Side-chain replacements in a minibinder against a dienelactone hydrolase domain-containing protein

The surface that the binder covered on this dienelactone hydrolase domain-containing protein was made up of proline-rich loops and the helices beside them, with polar groups scattered among hydrophobic side chains. All structures and binding outcomes described here were computed, not measured.

Target: MASVQKVDFLSKGIKVVGDLFLPAGYSPNAKYPAVIIAHPMTGVKEQAPLVYAKVLAPAGFICLTFDAAYQGESEGQPRYLEDPAQRSEDVRSGVTYLSLRKDVDPERIGAIGVCASGGYVPFAAQTDHRIKAVATQSIKAANEARITEAIGQPAPVNPALPPTIEDIPPEYPPIVKELAEYYKTPRGHQDRAPGLFATRSADLLANFDAYAFNYLIAPRPLLMIAGADAGTKFYSEDAIKAAKEPKELFIIKGRDHAALYDNATESGPKLLDFFKKNL

Starting binder: ETRRERFLRMMEKAAAAAREYLEHGSRAEAEKLDPMEKHLYDFSVGMMRVLGDLSAERPMELYEMIVAMV

Folding the sequences together gives this model.
């Protein structure tokens, strides 16, 4: 069984806190392939990243999960800021951390991005060739719309989801209830992930285009996983069009957007096969 | 009428209350909102302050974008 160590590293001067999962049969004198796993907006390392670290680490991968800057146990002010540039740098800095470890083979590092990080991970990999294999699940791509300047000091934070699950009107986007059922119940709840974002995040997100240069990942392999019933599936379909071979879009029948956050029945084996073949 | 069109009407109600607050300093319309409408109102106030666009279309587009990233 794999063991877990708390670790940290600097990302543009911000202390990022992570969990390092050591593989079964770990020897400190061996060199292992490694996978960094990045969480959704408003998430933390104990949610979706933990699920996939528990799939990969027993199979011989060192896995790094982390709280992004401004989130969870990681430093950075203001809290809950979603800054795509910083989130992408957190991935690059985590790769630096892994590459400098004596027990990691720096030529065998891959990355997984969940939801928002399904933009940040490919974005980092487009120029950071130390990431040798790229996978995403349940992604949202950058917005094509442009937003005008702010007109004053924003409120400090906004909740991302409504206050209760039971009263969500059917007019709301269906993903809202899916996410609330994950984040606001024992299924996914974490005290350090209160479902807040700094209001200024909206400006930063509106100006971010994750996939304009997605073709730069090639010839490194790209795997994008989406649920067939996910309202966000078309973002993966569009993002994969921007990439070049080798690439794969893997659609899982019967899964919505949030299902892949904690149900690895189909995605786990797919990710495991992908990284075994390519790392 | 589609679900999204009905959602836009909900957002328009919340955005109108947000505009009343931002332009005139009155919370009278906001205080009539139920908790789900209040959620959209709080979001609209934040987005209108950050982005300077007082239309209903921008808050709805940003709401859809943000929940898709969570």

The binder had three helices, and its starting sequence served as the first template. Each design was compared with the template, which changed only when a design bettered it.

The first design changed binder Phe7 to Arg and Val70 to Gly, and predicted affinity was much lower. Phe7 had lain against target Glu171, Tyr172 and Pro173, while Val70 had touched target Leu179 and Tyr183. Hydrophobic packing was probably lost at both ends, but the new complex was too uncertain to interpret.

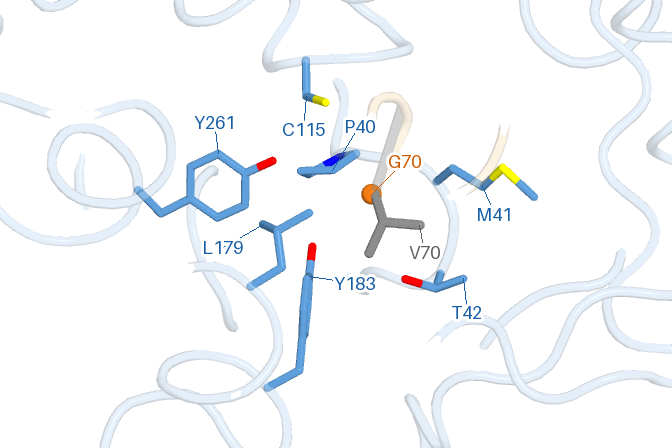
Val70 to Gly near target Leu179, Tyr183 and Tyr261, with the old side chain gray, the new one orange and target residues blue. In every panel, a dashed line is a polar contact in that particular model; a bond that most other predictions lack is treated as absent in the text.

Replacing Phe7 with Met and Met10 with Gln lowered predicted affinity. Met7 no longer reached target Glu171. Gln10 hydrogen-bonded to target Tyr172 but gave up Pro169 and Glu171, so the new bond apparently did not repay the lost packing.

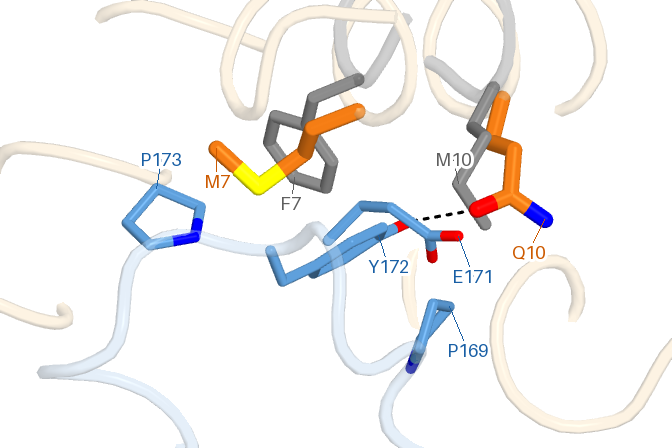
Phe7 to Met and Met10 to Gln beside target Pro169, Glu171, Tyr172 and Pro173.

Arg3 to Ile, alone in the first helix, also gave lower predicted affinity. Arginine had donated a hydrogen bond to the target's Glu171 backbone and rested on Tyr172 and Pro174. Isoleucine, shorter and lacking a side-chain donor, merely touched Glu171.

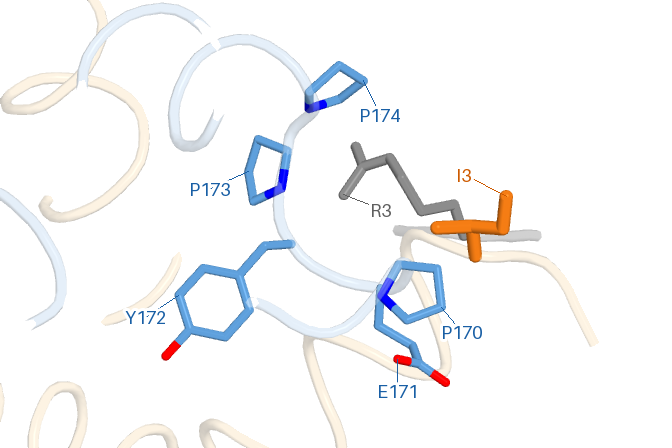
Arg3 to Ile near target Glu171, Tyr172 and Pro174.

With His39 to Phe in the second helix, predicted affinity was higher. The new ring kept histidine's contacts with target Pro159, Leu161 and Pro162 and added Ala160, Pro163 and Tyr172. Binder Tyr63 also gained a hydrogen bond to the target's Ala160 backbone. This largely nonpolar patch seemed to prefer the more hydrophobic ring, and the design became the template.

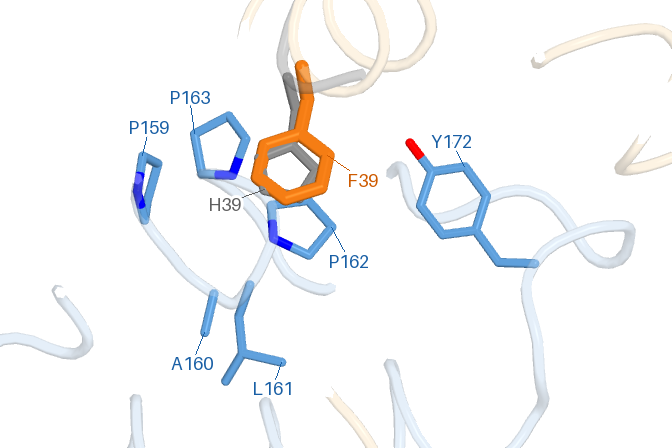
His39 to Phe against target Pro159 through Pro163 and Tyr172.

Met36 to Gly with Val50 to Arg brought predicted affinity down. Gly36 kept a backbone hydrogen bond to target Tyr172 but shed methionine's broad packing, which had included Pro162 and Pro169. Arg50 formed a salt bridge with target Asp203, yet sat close to target Arg200, where repulsion may have offset it.

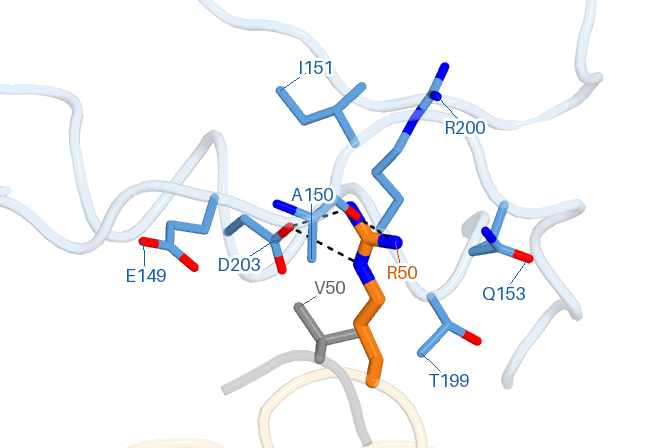
Val50 to Arg near target Thr199, Arg200 and Asp203.

For Arg3 to Phe with Arg6 to Lys, predicted affinity was far lower. Lys6 still touched target Glu171, but Phe3 shifted to Pro170 and Glu171, leaving Tyr172 and Pro174. As with isoleucine, the backbone hydrogen bond disappeared, a likely part of the cost.

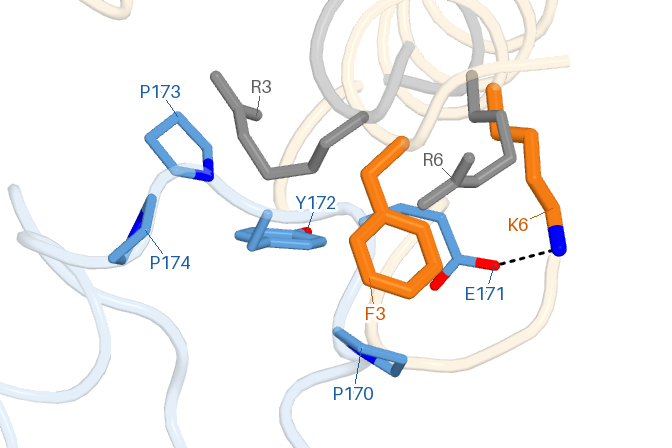
Arg3 to Phe and Arg6 to Lys along target Pro170 through Pro174.

Pairing Met36 to Gly with Leu51 to Asn raised predicted affinity, and both entered the template. Residue 51 left target Asp203, a poor partner for leucine, and grazed Ile147 and Thr148. Binder Pro35 settled against target Asp167, and binder Met65 reached target Ala202 and Ala206. Methionine's packing at position 36 was evidently dispensable here, which cast suspicion on Arg50 in the earlier pair.

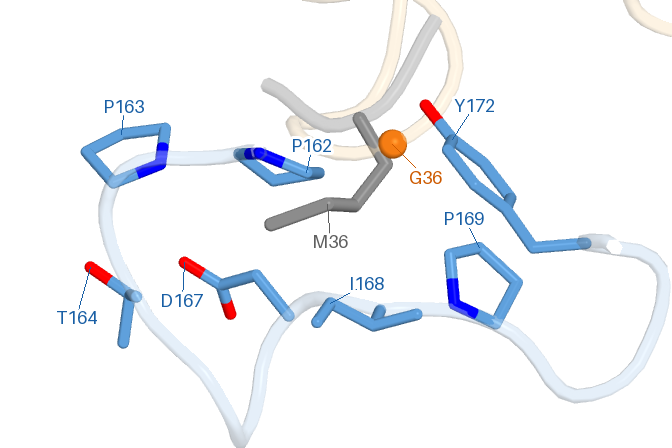
Met36 to Gly near target Pro162, Asp167, Pro169 and Tyr172.

Phe7 to Leu together with Arg58 to Tyr left predicted affinity much lower. Leu7 met the same target residues as phenylalanine, and residue 58, in the third helix, was at the fringe of the interface before and after. The contacts did not explain so large a drop.

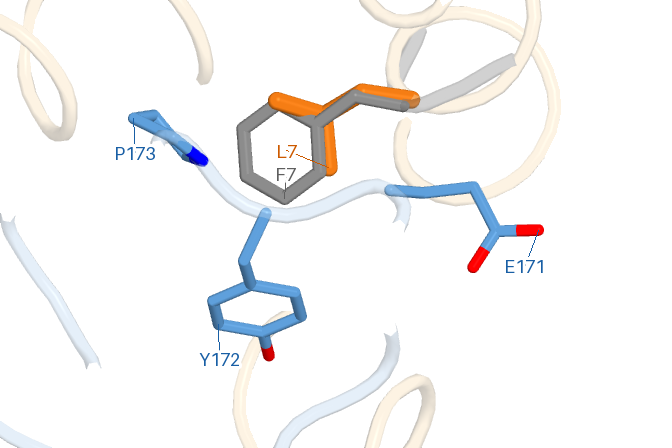
Phe7 to Leu against target Glu171, Tyr172 and Pro173.

Combining Leu40 to Ile with Arg58 to Tyr gave lower predicted affinity. Ile40 still lay on target Tyr172, Tyr58 found no stable partner, and binder Ala68 slipped off target Lys140. Tyrosine was common to both setbacks, though it was never tested alone.

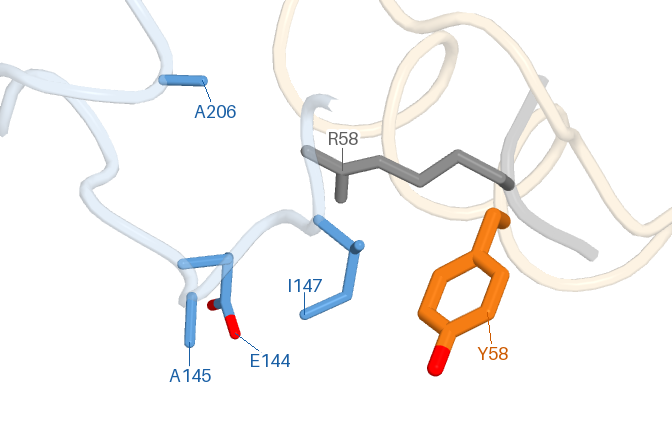
Arg58 to Tyr near target Glu144, Ala145 and Ala206.

When Gly36 went to Asn and Met65 to Leu, predicted affinity fell. Asn36 hydrogen-bonded to the target's Asp167 backbone, but binder Pro35 lost its contact there. Leu65 kept target Leu205 and Ala206 while losing Lys140, Glu144 and Ala202, perhaps for want of methionine's flexible reach.

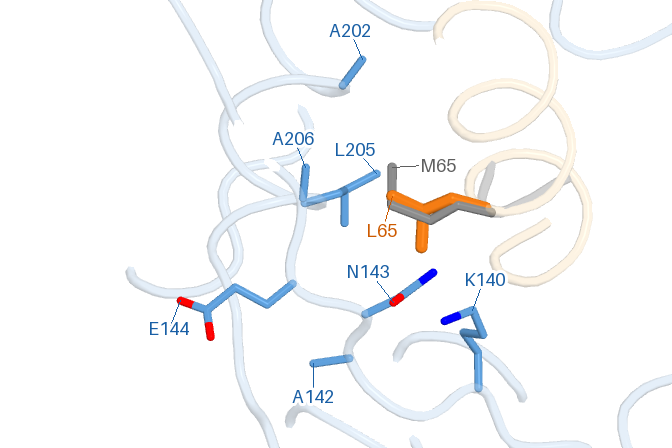
Met65 to Leu among target Lys140, Glu144, Ala202, Leu205 and Ala206.

Val50 to Ala with Pro59 to Leu produced higher predicted affinity and a new template. Ala50 only brushed target Thr199, where valine had packed, and binder Met47 now reached target Phe197 and Thr199. Residue 59 made no lasting target contact in either form. Both new residues favor helices, so the gain may have come through the binder's own fold.

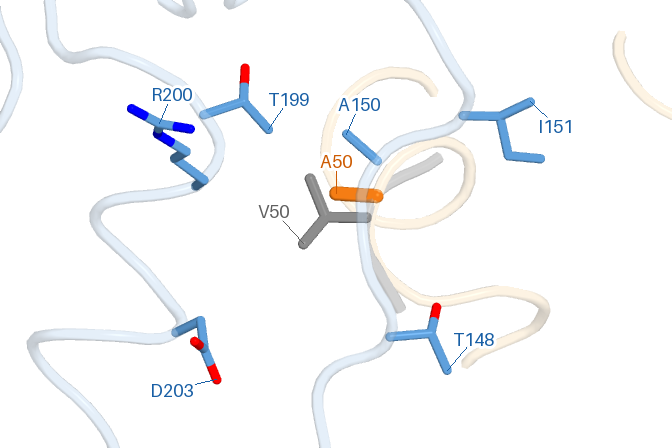
Val50 to Ala near target Thr148, Ala150 and Thr199.

After Gly46 to Ser and Met47 to Phe, predicted affinity was higher, and both were carried forward. Serine hydrogen-bonded to target Asn158 and Thr199, which glycine had scarcely reached. Phe47 kept methionine's contacts with target Phe197, Thr199 and Ala202 and added Ile147. A small hydroxyl and a large ring plausibly suited these adjoining polar and hydrophobic spots, though their contributions could not be separated.

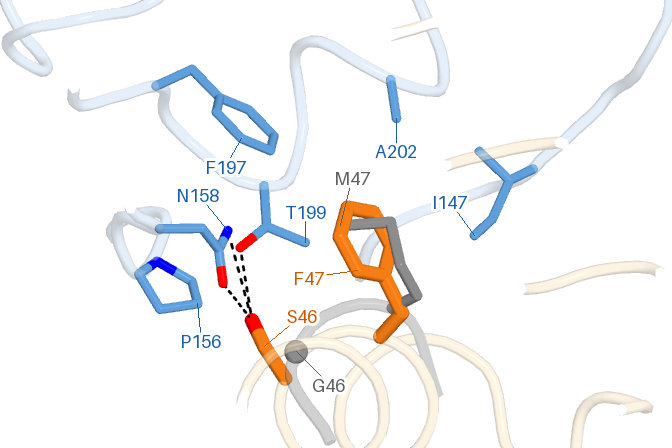
Gly46 to Ser and Met47 to Phe among target Ile147, Asn158, Phe197 and Thr199.

Changing Phe7 to Met and Phe47 to Asn made predicted affinity much lower. Met7 retained phenylalanine's target neighbors this time, whereas Asn47 lost Ile147 and Phe197 and hardly met the rest. A short polar side chain was probably a poor filler for that hydrophobic space.

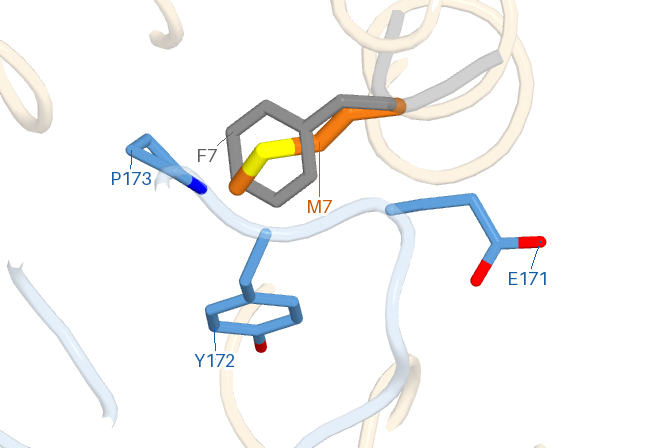
Phe7 to Met against target Glu171, Tyr172 and Pro173.

Phe47 to Ala with Arg58 to Met reduced predicted affinity. Alanine was too short to keep the ring's contacts. In this template Arg58 had hydrogen-bonded to the target's Arg146 backbone, a bond that methionine's side chain could not make. Either loss could have mattered.

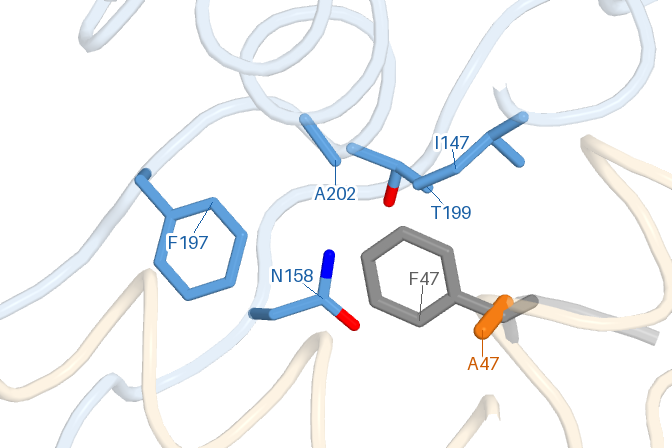
Phe47 to Ala near target Ile147, Phe197, Thr199 and Ala202.

Predicted affinity was lower for Phe43 to Met with Tyr63 to Gln. Phe43 had only skimmed target Phe197, making Tyr63 the likelier cause. It had packed against target Tyr172 and Val176 while bonding to the Ala160 backbone, and glutamine maintained neither role.

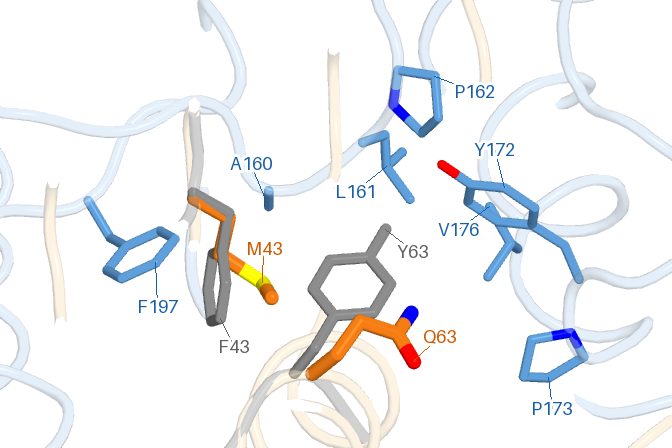
Phe43 to Met and Tyr63 to Gln near target Ala160, Tyr172, Val176 and Phe197.

Arg3 to Gly with Met69 to Trp lowered predicted affinity. Gly3 lost the hydrogen bond to target Glu171. Trp69 kept target Met41, Ala116 and Leu205 and reached farther, to Tyr120 and Phe208 among others, but binder Met65, Ile66 and Val67 each lost packing. The ring may have crowded its neighbors, or the loss of arginine may have masked a benefit.

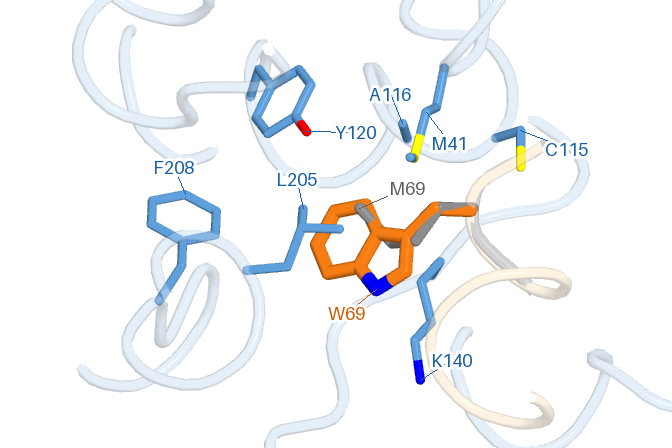
Met69 to Trp among target Met41, Ala116, Tyr120, Leu205 and Phe208.

The best design overall was the template carrying Met36 to Gly, His39 to Phe, Gly46 to Ser, Met47 to Phe, Val50 to Ala, Leu51 to Asn and Pro59 to Leu. Its predicted affinity was much higher than at the start, and its interface was modelled with confidence. In it, binder Asn51 had come to hydrogen-bond with the target's Thr148 backbone.

Final binder: ETRRERFLRMMEKAAAAAREYLEHGSRAEAEKLDPGEKFLYDFSVSFMRANGDLSAERLMELYEMIVAMV

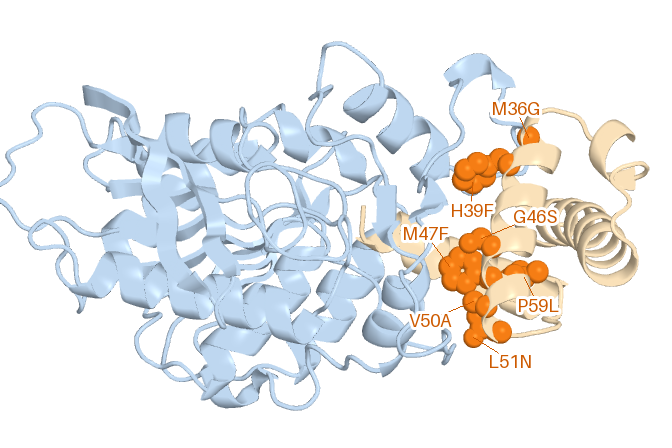
The whole final complex, with the target pale blue, the binder pale orange and side chains that differ from the start as orange spheres.

The predictions favored aromatic packing supported by well-placed hydrogen bonds. Single replacements gave the firmest evidence, for binder Arg3 at the target's Glu171 backbone and for binder Phe39 on the loop around target Pro162. Paired replacements pointed to binder Phe7 and Tyr63 around target Tyr172, Ser46 between target Asn158 and Thr199, and Phe47 against target Ile147 and Phe197. They also supported keeping binder Arg58, Met65 and the hydrophobic end at Met69 and Val70, while binder positions 36 and 50 did well with small residues. The predictions argued against trading the aromatic rings for smaller or polar side chains, placing positive charge beside target Arg200, or accepting a new hydrogen bond at the expense of existing packing.